Mutating a minibinder against a YdhG-like protein

An arginine stood out on one strand of our target, offering both a positive charge and a long stem for other side chains to lie against. The target was a YdhG-like domain-containing protein from Asanoa ferruginea, and the binder was an 84-residue helical miniprotein.

The target sequence: MRSAPSSPRTSEGEIIKDIDEYVTRHLTEPQSSIVGAVRALMAAHAPGAHEVISRGSPAWEGKKMIAIISRSKTHITLAFARGAEFKDPHGLLDGVGKTTRHVKLKTVSDVEDARLVDYVRQAVALDAQ

The starting binder: DDEDEIDFLNFVLFLFLEAERQGDPEEEIESFILDHFDGDLEGYKEFRSVLKRRMKRKGLSEEEREVLKIMLEVVEEILKEASQ

Co-folded model of the target and the binder:
Amino acid sequence: MRSAPSSPRTSEGEIIKDIDEYVTRHLTEPQSSIVGAVRALMAAHAPGAHEVISRGSPAWEGKKMIAIISRSKTHITLAFARGAEFKDPHGLLDGVGKTTRHVKLKTVSDVEDARLVDYVRQAVALDAQ
Amino acid sequence: DDEDEIDFLNFVLFLFLEAERQGDPEEEIESFILDHFDGDLEGYKEFRSVLKRRMKRKGLSEEEREVLKIMLEVVEEILKEASQ
């Protein structure tokens, strides 16, 4: 029968079904702990959003997509779909343009920043409109 | 290892195909690419290969092709400047 998911992922529906599997297959420390902390942040401050895997990436959906994660060699990126609409007096958001913003997360303590709580709350408020 | 680059490609596609776009996404896409690779020239080269391979697929939507084209143009420019 078909072996374990082998070949490069060419279809989103076959390979990764949830964030636990994504972490197991793709991440090591500190990335694994960072994503765990992001899941806790979202559960605490966006309880109405649910976890999904979208095209292979962990994401959080309310009425629409609120946030999504990308992995790189040096960090985890947390992107906010409507981040350009946030009030950001703290200046932590990266990115330009009219729709998205993101933050780089290099350690678990980066996730525990009160500024991220503020961003998640704004994302939830915008999605509720 | 091109799994990471494929995953990043899919992340950008999802973000710009599934989220509502409110203008030309080129600057936003460039920002994600610059932040993701953070000067890793080997990473950019691997990503270019992954992008070229994906663009050869049949059945790409026009929107998919547009986002892929933007990504490839950004990566090509970065690599061109690094070779000078």

All structures here were computed, and every verdict on binding came from a prediction of the interface, never from a measurement.

That arginine was Arg71, and the binder's first helix met it with Asp4 and Asp7. Further along, binder Phe11 lay across target residues Ile68 to Ser70 and Ala79, while the second helix brought Phe32 and Asp35 to the target's His102. Each variant was compared with the reference, the best design up to that point. Mutations always refer to the binder.

We begin with p.Asp35Ser. The aspartate formed a salt bridge with the target's Lys104 and hydrogen bonds with His75 and His102, although it also sat near the like-charged Asp94. The mutation was predicted to be harmful, and the starting design remained the reference. Serine held on to His102 alone, so losing the other partners probably cost more than escaping the repulsion saved.

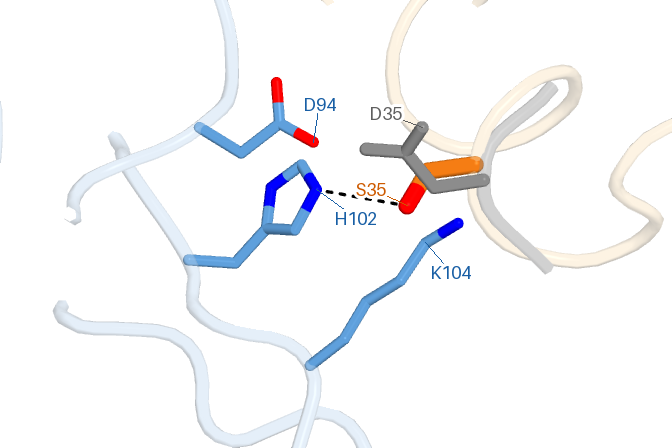
Binder p.Asp35Ser, with the old side chain in gray, the new one in orange, and target Asp94, His102 and Lys104 in blue. Here and below, any dashes link polar atoms that lie close in one sampled model; the text follows the consensus of the predictions, so the two can differ.

Next came p.Ala19Phe in the first helix, where alanine only grazed the target's Met65. Computed binding went up, and this variant became the reference. The ring rested on target Met65, Ala81 and Thr100, and its backbone hydrogen-bonded to Thr99. Neighboring binder Glu20 also reached the target loop at Gly97 and Lys98. A large hydrophobic side chain seemed to fill space that alanine had left empty.

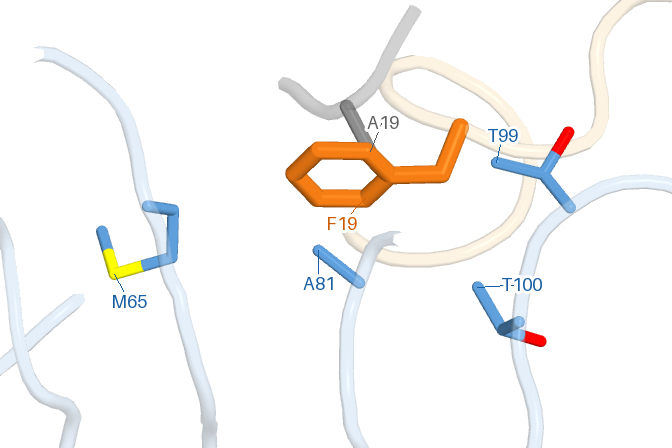
Binder p.Ala19Phe beside target Met65, Ala81, Thr99 and Thr100.

In the second helix, p.Glu27Ala replaced a glutamate that leaned against the target's Val96. The predicted effect was negative, so the mutation was set aside. Alanine hardly reached the valine, and binder Phe19 slipped off target Thr100. Reduced packing may have been responsible in this setting.

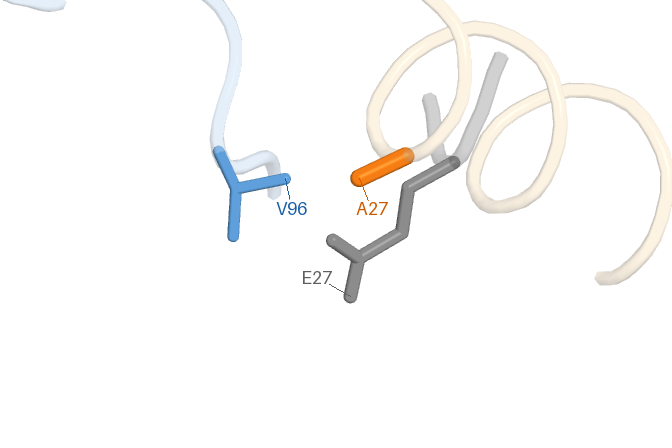
Binder p.Glu27Ala next to target Val96.

The following variant paired p.Asp40Tyr with p.Arg57Asn. Both loop residues had formed salt bridges, Asp40 with the target's Lys73 and Arg57 with its Glu12. The pair was predicted to destabilize the complex and was dropped. Tyrosine lay against Lys73 without matching its charge, and asparagine found no lasting partner. Either broken bridge could have explained the loss.

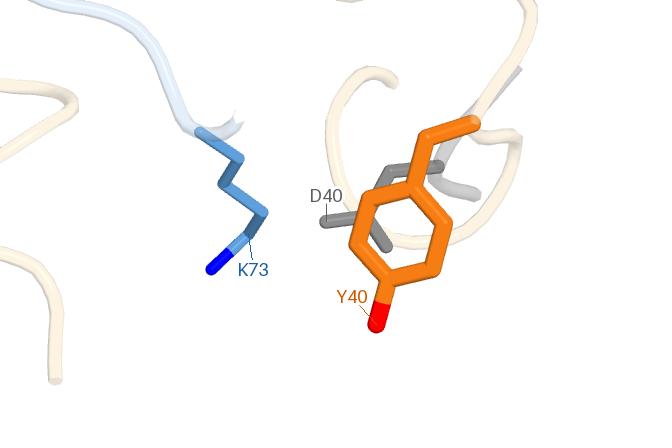
Binder p.Asp40Tyr at target Lys73.

With p.Phe32Leu, we come to the ring that sat against the target's His102. Computed binding went down, leaving the reference unchanged. Leucine made only glancing contact with the histidine. It is hydrophobic too, so what went missing was probably the reach and flat face of phenylalanine.

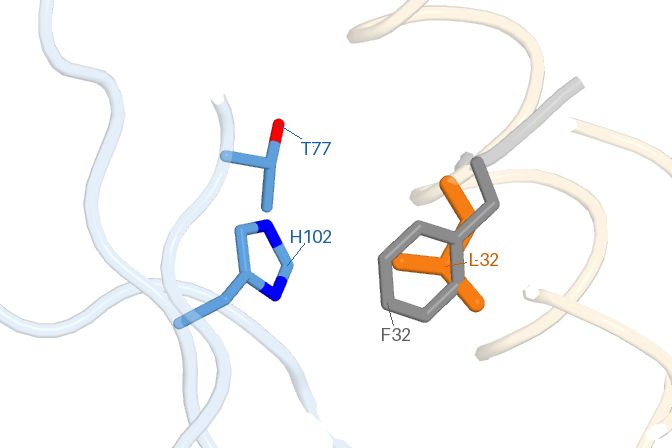
Binder p.Phe32Leu near target Thr77 and His102.

Then p.Asp1Ser, p.Asp4Met and p.Asp7Glu arrived together. Asp1 had no stable target contact, while Asp4 and Asp7 each made a salt bridge to the target's Arg71. The combination was predicted to stabilize the complex, and all three mutations were carried forward. Ser1 stayed free, and Met4 lay along target Arg71, Ser72 and Lys73. Glu7, one carbon longer than aspartate, kept the bridge and added packing and a hydrogen bond with target Tyr22. Pairing the arginine's charge while covering its stem may have been the advantage, though this variant could not apportion the credit.

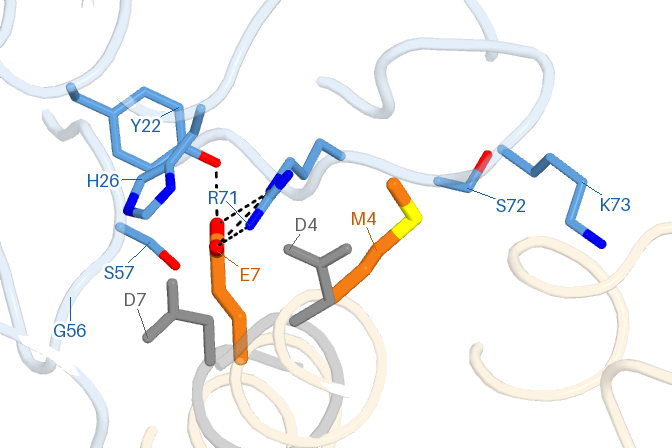
Binder p.Asp7Glu and p.Asp4Met among target Tyr22, Arg71, Ser72 and Lys73.

On that background came p.Glu7Phe and p.Phe11Tyr. Glu7 was engaging the target's Tyr22 and Arg71, and Phe11 rested on its Ile68 and Ser70. The predicted effect was strongly negative, and neither was kept. Phe7 turned toward target Ile16, His26 and Gly56, abandoning both former partners. Tyr11 retained the old packing and added Ala79. The lost polar bonds at position 7 were the more visible suspect, but the new hydroxyl at 11 could also have contributed.

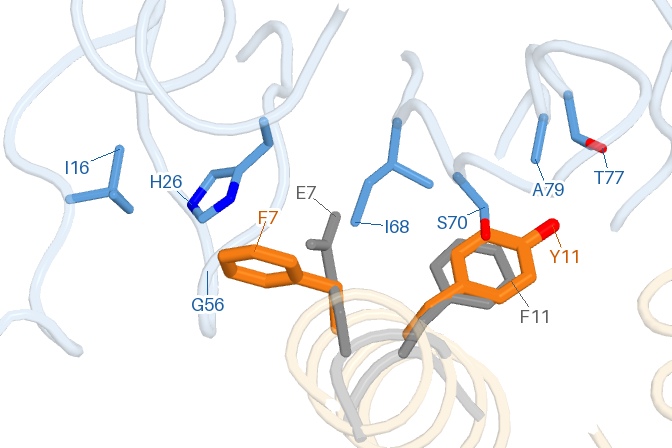
Binder p.Glu7Phe and p.Phe11Tyr with target Ile16, His26, Gly56, Ile68, Ser70 and Ala79.

Another variant combined p.Phe19Ile and p.Asp38Asn. In the current reference, Phe19 lay on the target's Ala81, and Asp38 just brushed its Thr74 and Lys104. These mutations were predicted to be harmless, but without a gain the reference stood. Isoleucine contacted both Met65 and Ala81, while asparagine stayed as peripheral as aspartate. Position 19 apparently needed hydrophobic bulk more than an aromatic ring.

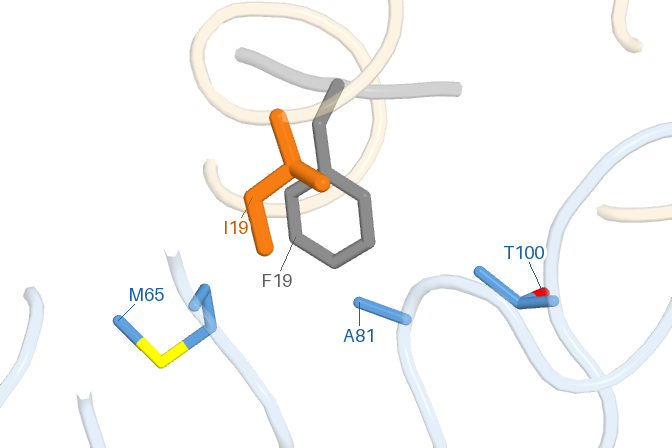
Binder p.Phe19Ile against target Met65, Ala81 and Thr100.

Now p.Glu27Ala returned, accompanied by p.Glu28Met. By this stage Glu27 scarcely met the target's Val96, while Glu28 lay against Val96 and Gly97 and hydrogen-bonded to the Lys98 backbone. Together they were predicted to be helpful, giving a new reference. Ala27 remained marginal, Met28 settled on Gly97, and binder Phe32 regained target Ala79. Glu27 may have had less to lose than before, and uncharged side chains may have suited this valine and glycine stretch. Because the background had changed too, methionine could not be given sole credit.

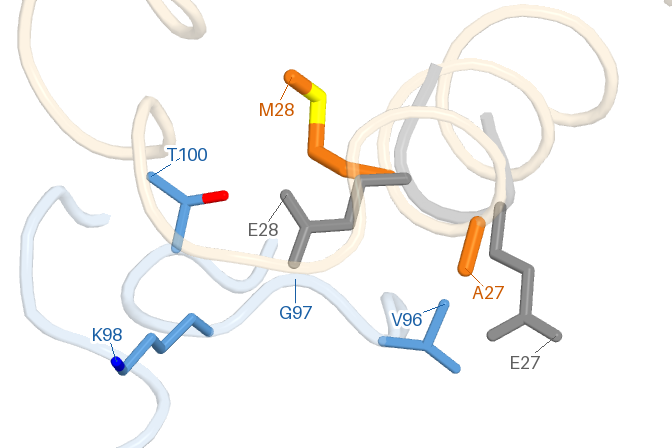
Binder p.Glu28Met and p.Glu27Ala along target Val96, Gly97, Lys98 and Thr100.

Consider next p.Phe16Leu with p.Gln22Glu. Phe16 made no consistent target contact, and Gln22 only skimmed the target's Lys98. Computed binding stayed about level, and the pair was not adopted. Leu16 remained out of contact, and Glu22 formed no salt bridge despite the nearby lysine. Both positions probably lay too far out to matter much here.

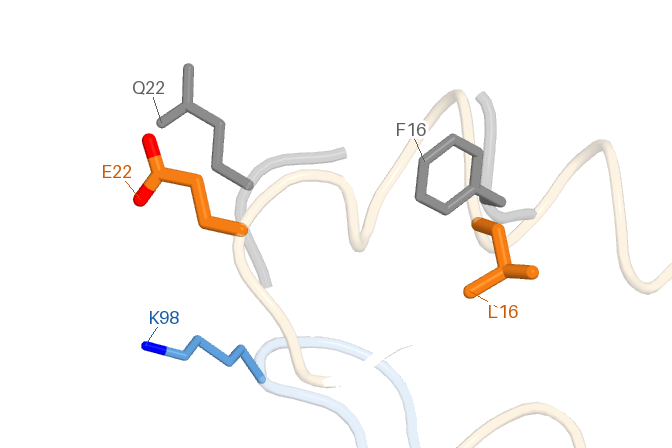
Binder p.Gln22Glu and p.Phe16Leu, shown with target Lys98.

The mutation p.Asp35Ser was then tried on the newer reference. Here the aspartate hydrogen-bonded to the target's His75 and Thr77, lay against His102 and bridged to Lys104. The predicted effect was neutral this time, and aspartate was retained. Serine preserved only a backbone hydrogen bond to His75. The lost contacts did not explain this tolerance; perhaps the remodeled interface depended less on this position.

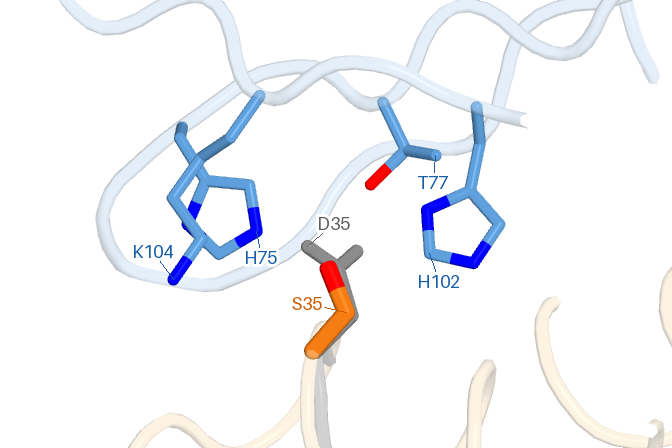
Binder p.Asp35Ser with target His75, Thr77, His102 and Lys104.

Back at the first helix, p.Met4Glu replaced the methionine spanning the target's Arg71, Ser72 and Lys73. It was predicted to destabilize the complex, so methionine stayed. Glutamate touched only Arg71 and made no salt bridge. This single mutation suggested that position 4 gained more from broad nonpolar packing than from negative charge, even beside two basic residues.

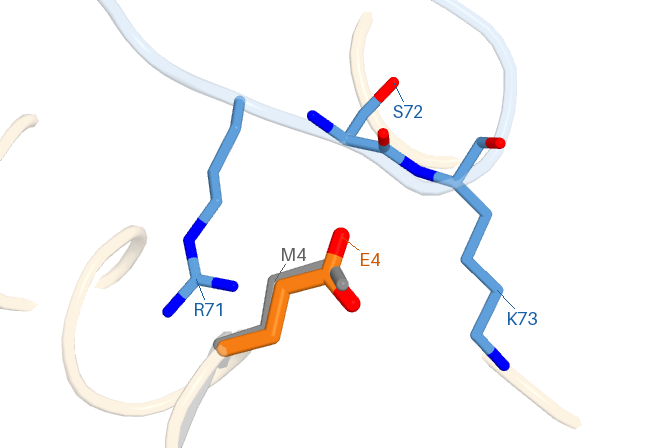
Binder p.Met4Glu facing target Arg71, Ser72 and Lys73.

One variant brought together p.Glu7Gln, p.Leu15Gly and p.Glu20Phe. Glu7 held the target's Tyr22 and Arg71, Leu15 lightly touched Ile68, and Glu20 made a web of hydrogen bonds to the loop from Lys98 to Thr100. Computed binding went down sharply, and the variant was discarded. Gln7 hydrogen-bonded to target His26 and Arg71 but could not form a salt bridge, and Gly15 had no stable contact. Phe20 lay on target Ile68, Ala81 and Thr100 without the hydrogen bonds, while binder Phe14 lost much of its packing. Glycine also tends to weaken helices, so any of the three could have contributed.

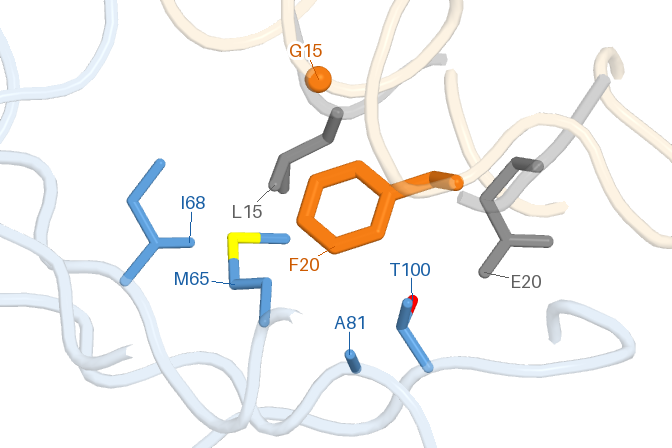
Binder p.Glu20Phe and p.Leu15Gly near target Met65, Ile68, Ala81 and Thr100, with the old binder superimposed on the new pose.

We turn to p.Phe14Ala and p.Glu63Asp. Phe14 covered the target's Ser54, Arg55, Met65 and Ile68, whereas Glu63 had no regular partner. The pair was predicted to be helpful and became the reference. Alanine only brushed those residues, and Asp63 stayed clear of the target. However, binder Asn10 now met target Arg55, Phe11 reached Ala79, and Leu15 rested on Ile68. Removing the ring may have let the helix seat better, although the two mutations were never separated.

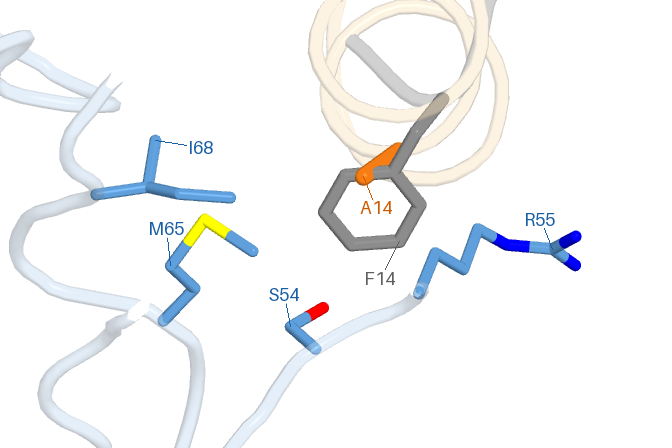
Binder p.Phe14Ala over target Ser54, Arg55, Met65 and Ile68.

Next, p.Asp2Gly, p.Gln22Glu and p.Phe32Leu were combined. Neither Asp2 nor Gln22 had a persistent target contact, while Phe32 lay on the target's Ala79 and His102. The variant was predicted to be very harmful and was rejected. Gly2 touched nothing steadily, Glu22 grazed target Lys98, and Leu32 lost Ala79 and barely met His102. Binder Glu7 also lost its packing on target Tyr22 and Arg71, suggesting a disturbance extending to the first helix.

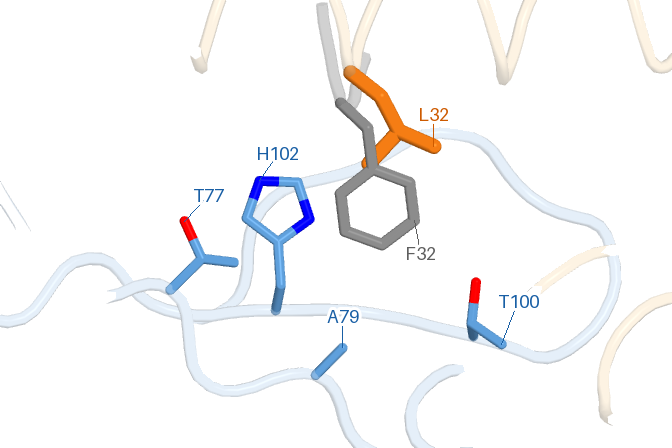
Binder p.Phe32Leu among target Thr77, Ala79, Thr100 and His102.

The same reference then received only p.Gln22Glu and p.Phe32Leu, again changing the unengaged glutamine and the ring on target Ala79 and His102. Once more computed binding fell steeply and the reference held, so the loss did not require glycine at position 2. Glu22 now lay against target Gly97 and Lys98 and hydrogen-bonded to the latter's backbone, but Leu32 still fell short of His102. Leucine was the likelier cause, since it had been predicted to be harmful alone, whereas Glu22 had appeared in a neutral variant.

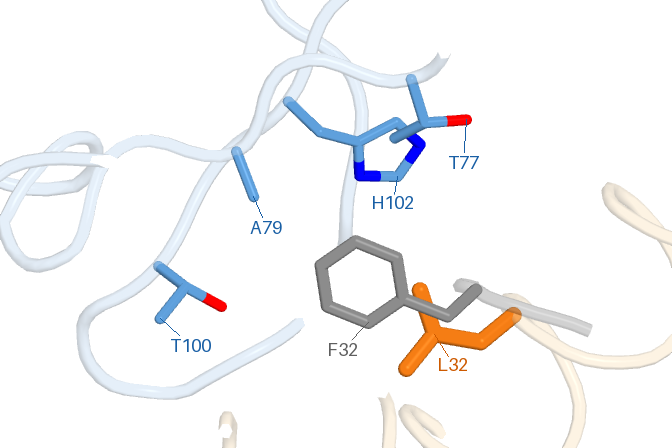
Binder p.Phe32Leu, here without the mutation at position 2, beside target Thr77, Ala79, Thr100 and His102.

The best design overall therefore carried p.Asp1Ser, p.Asp4Met, p.Asp7Glu, p.Phe14Ala, p.Ala19Phe, p.Glu27Ala, p.Glu28Met and p.Glu63Asp. Its computed binding was far above that of the start, and its interface was predicted with confidence.

The final sequence: SDEMEIEFLNFVLALFLEFERQGDPEAMIESFILDHFDGDLEGYKEFRSVLKRRMKRKGLSEDEREVLKIMLEVVEEILKEASQ

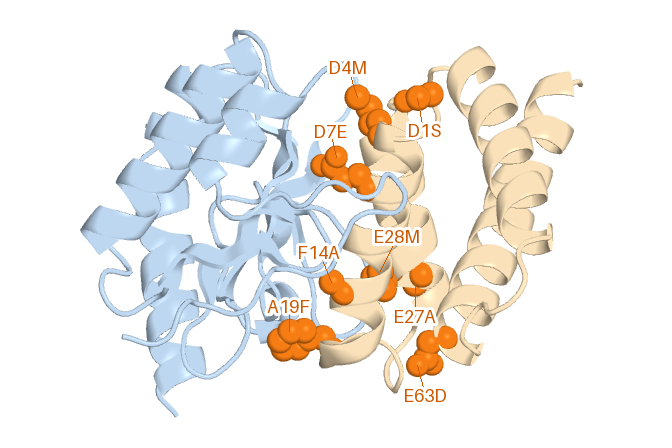
The whole final complex, with the target in pale blue, the binder in pale orange, and side chains that differ from the start as orange spheres.

So what did this target want from a binder? Around its Arg71, the predictions favored methionine at binder position 4 for packing and glutamate at 7 for the salt bridge and the hydrogen bond to Tyr22. Across its strands, they favored phenylalanine at 11 and 32, leucine at 15, and a bulky hydrophobe at 19 toward Met65 and Ala81. The best design also kept Glu20 to hydrogen-bond with the target's Lys98 to Thr100 loop, and Asp35 and Asp40 to pair with its Lys104 and Lys73, though Asp35 became dispensable. Alanine at 14, and alanine at 27 alongside methionine at 28, were favored in combinations. Support for positions 7, 11, 15, 20 and 40 likewise came only from variants with several mutations.

The predictions argued most directly against leucine at 32, glutamate at 4 and alanine at 19, and more tentatively against removing the charge at 7 or putting a ring at 20. They favored matching each side chain to its own patch of target, and rechecking a mutation whenever the rest of the binder had changed.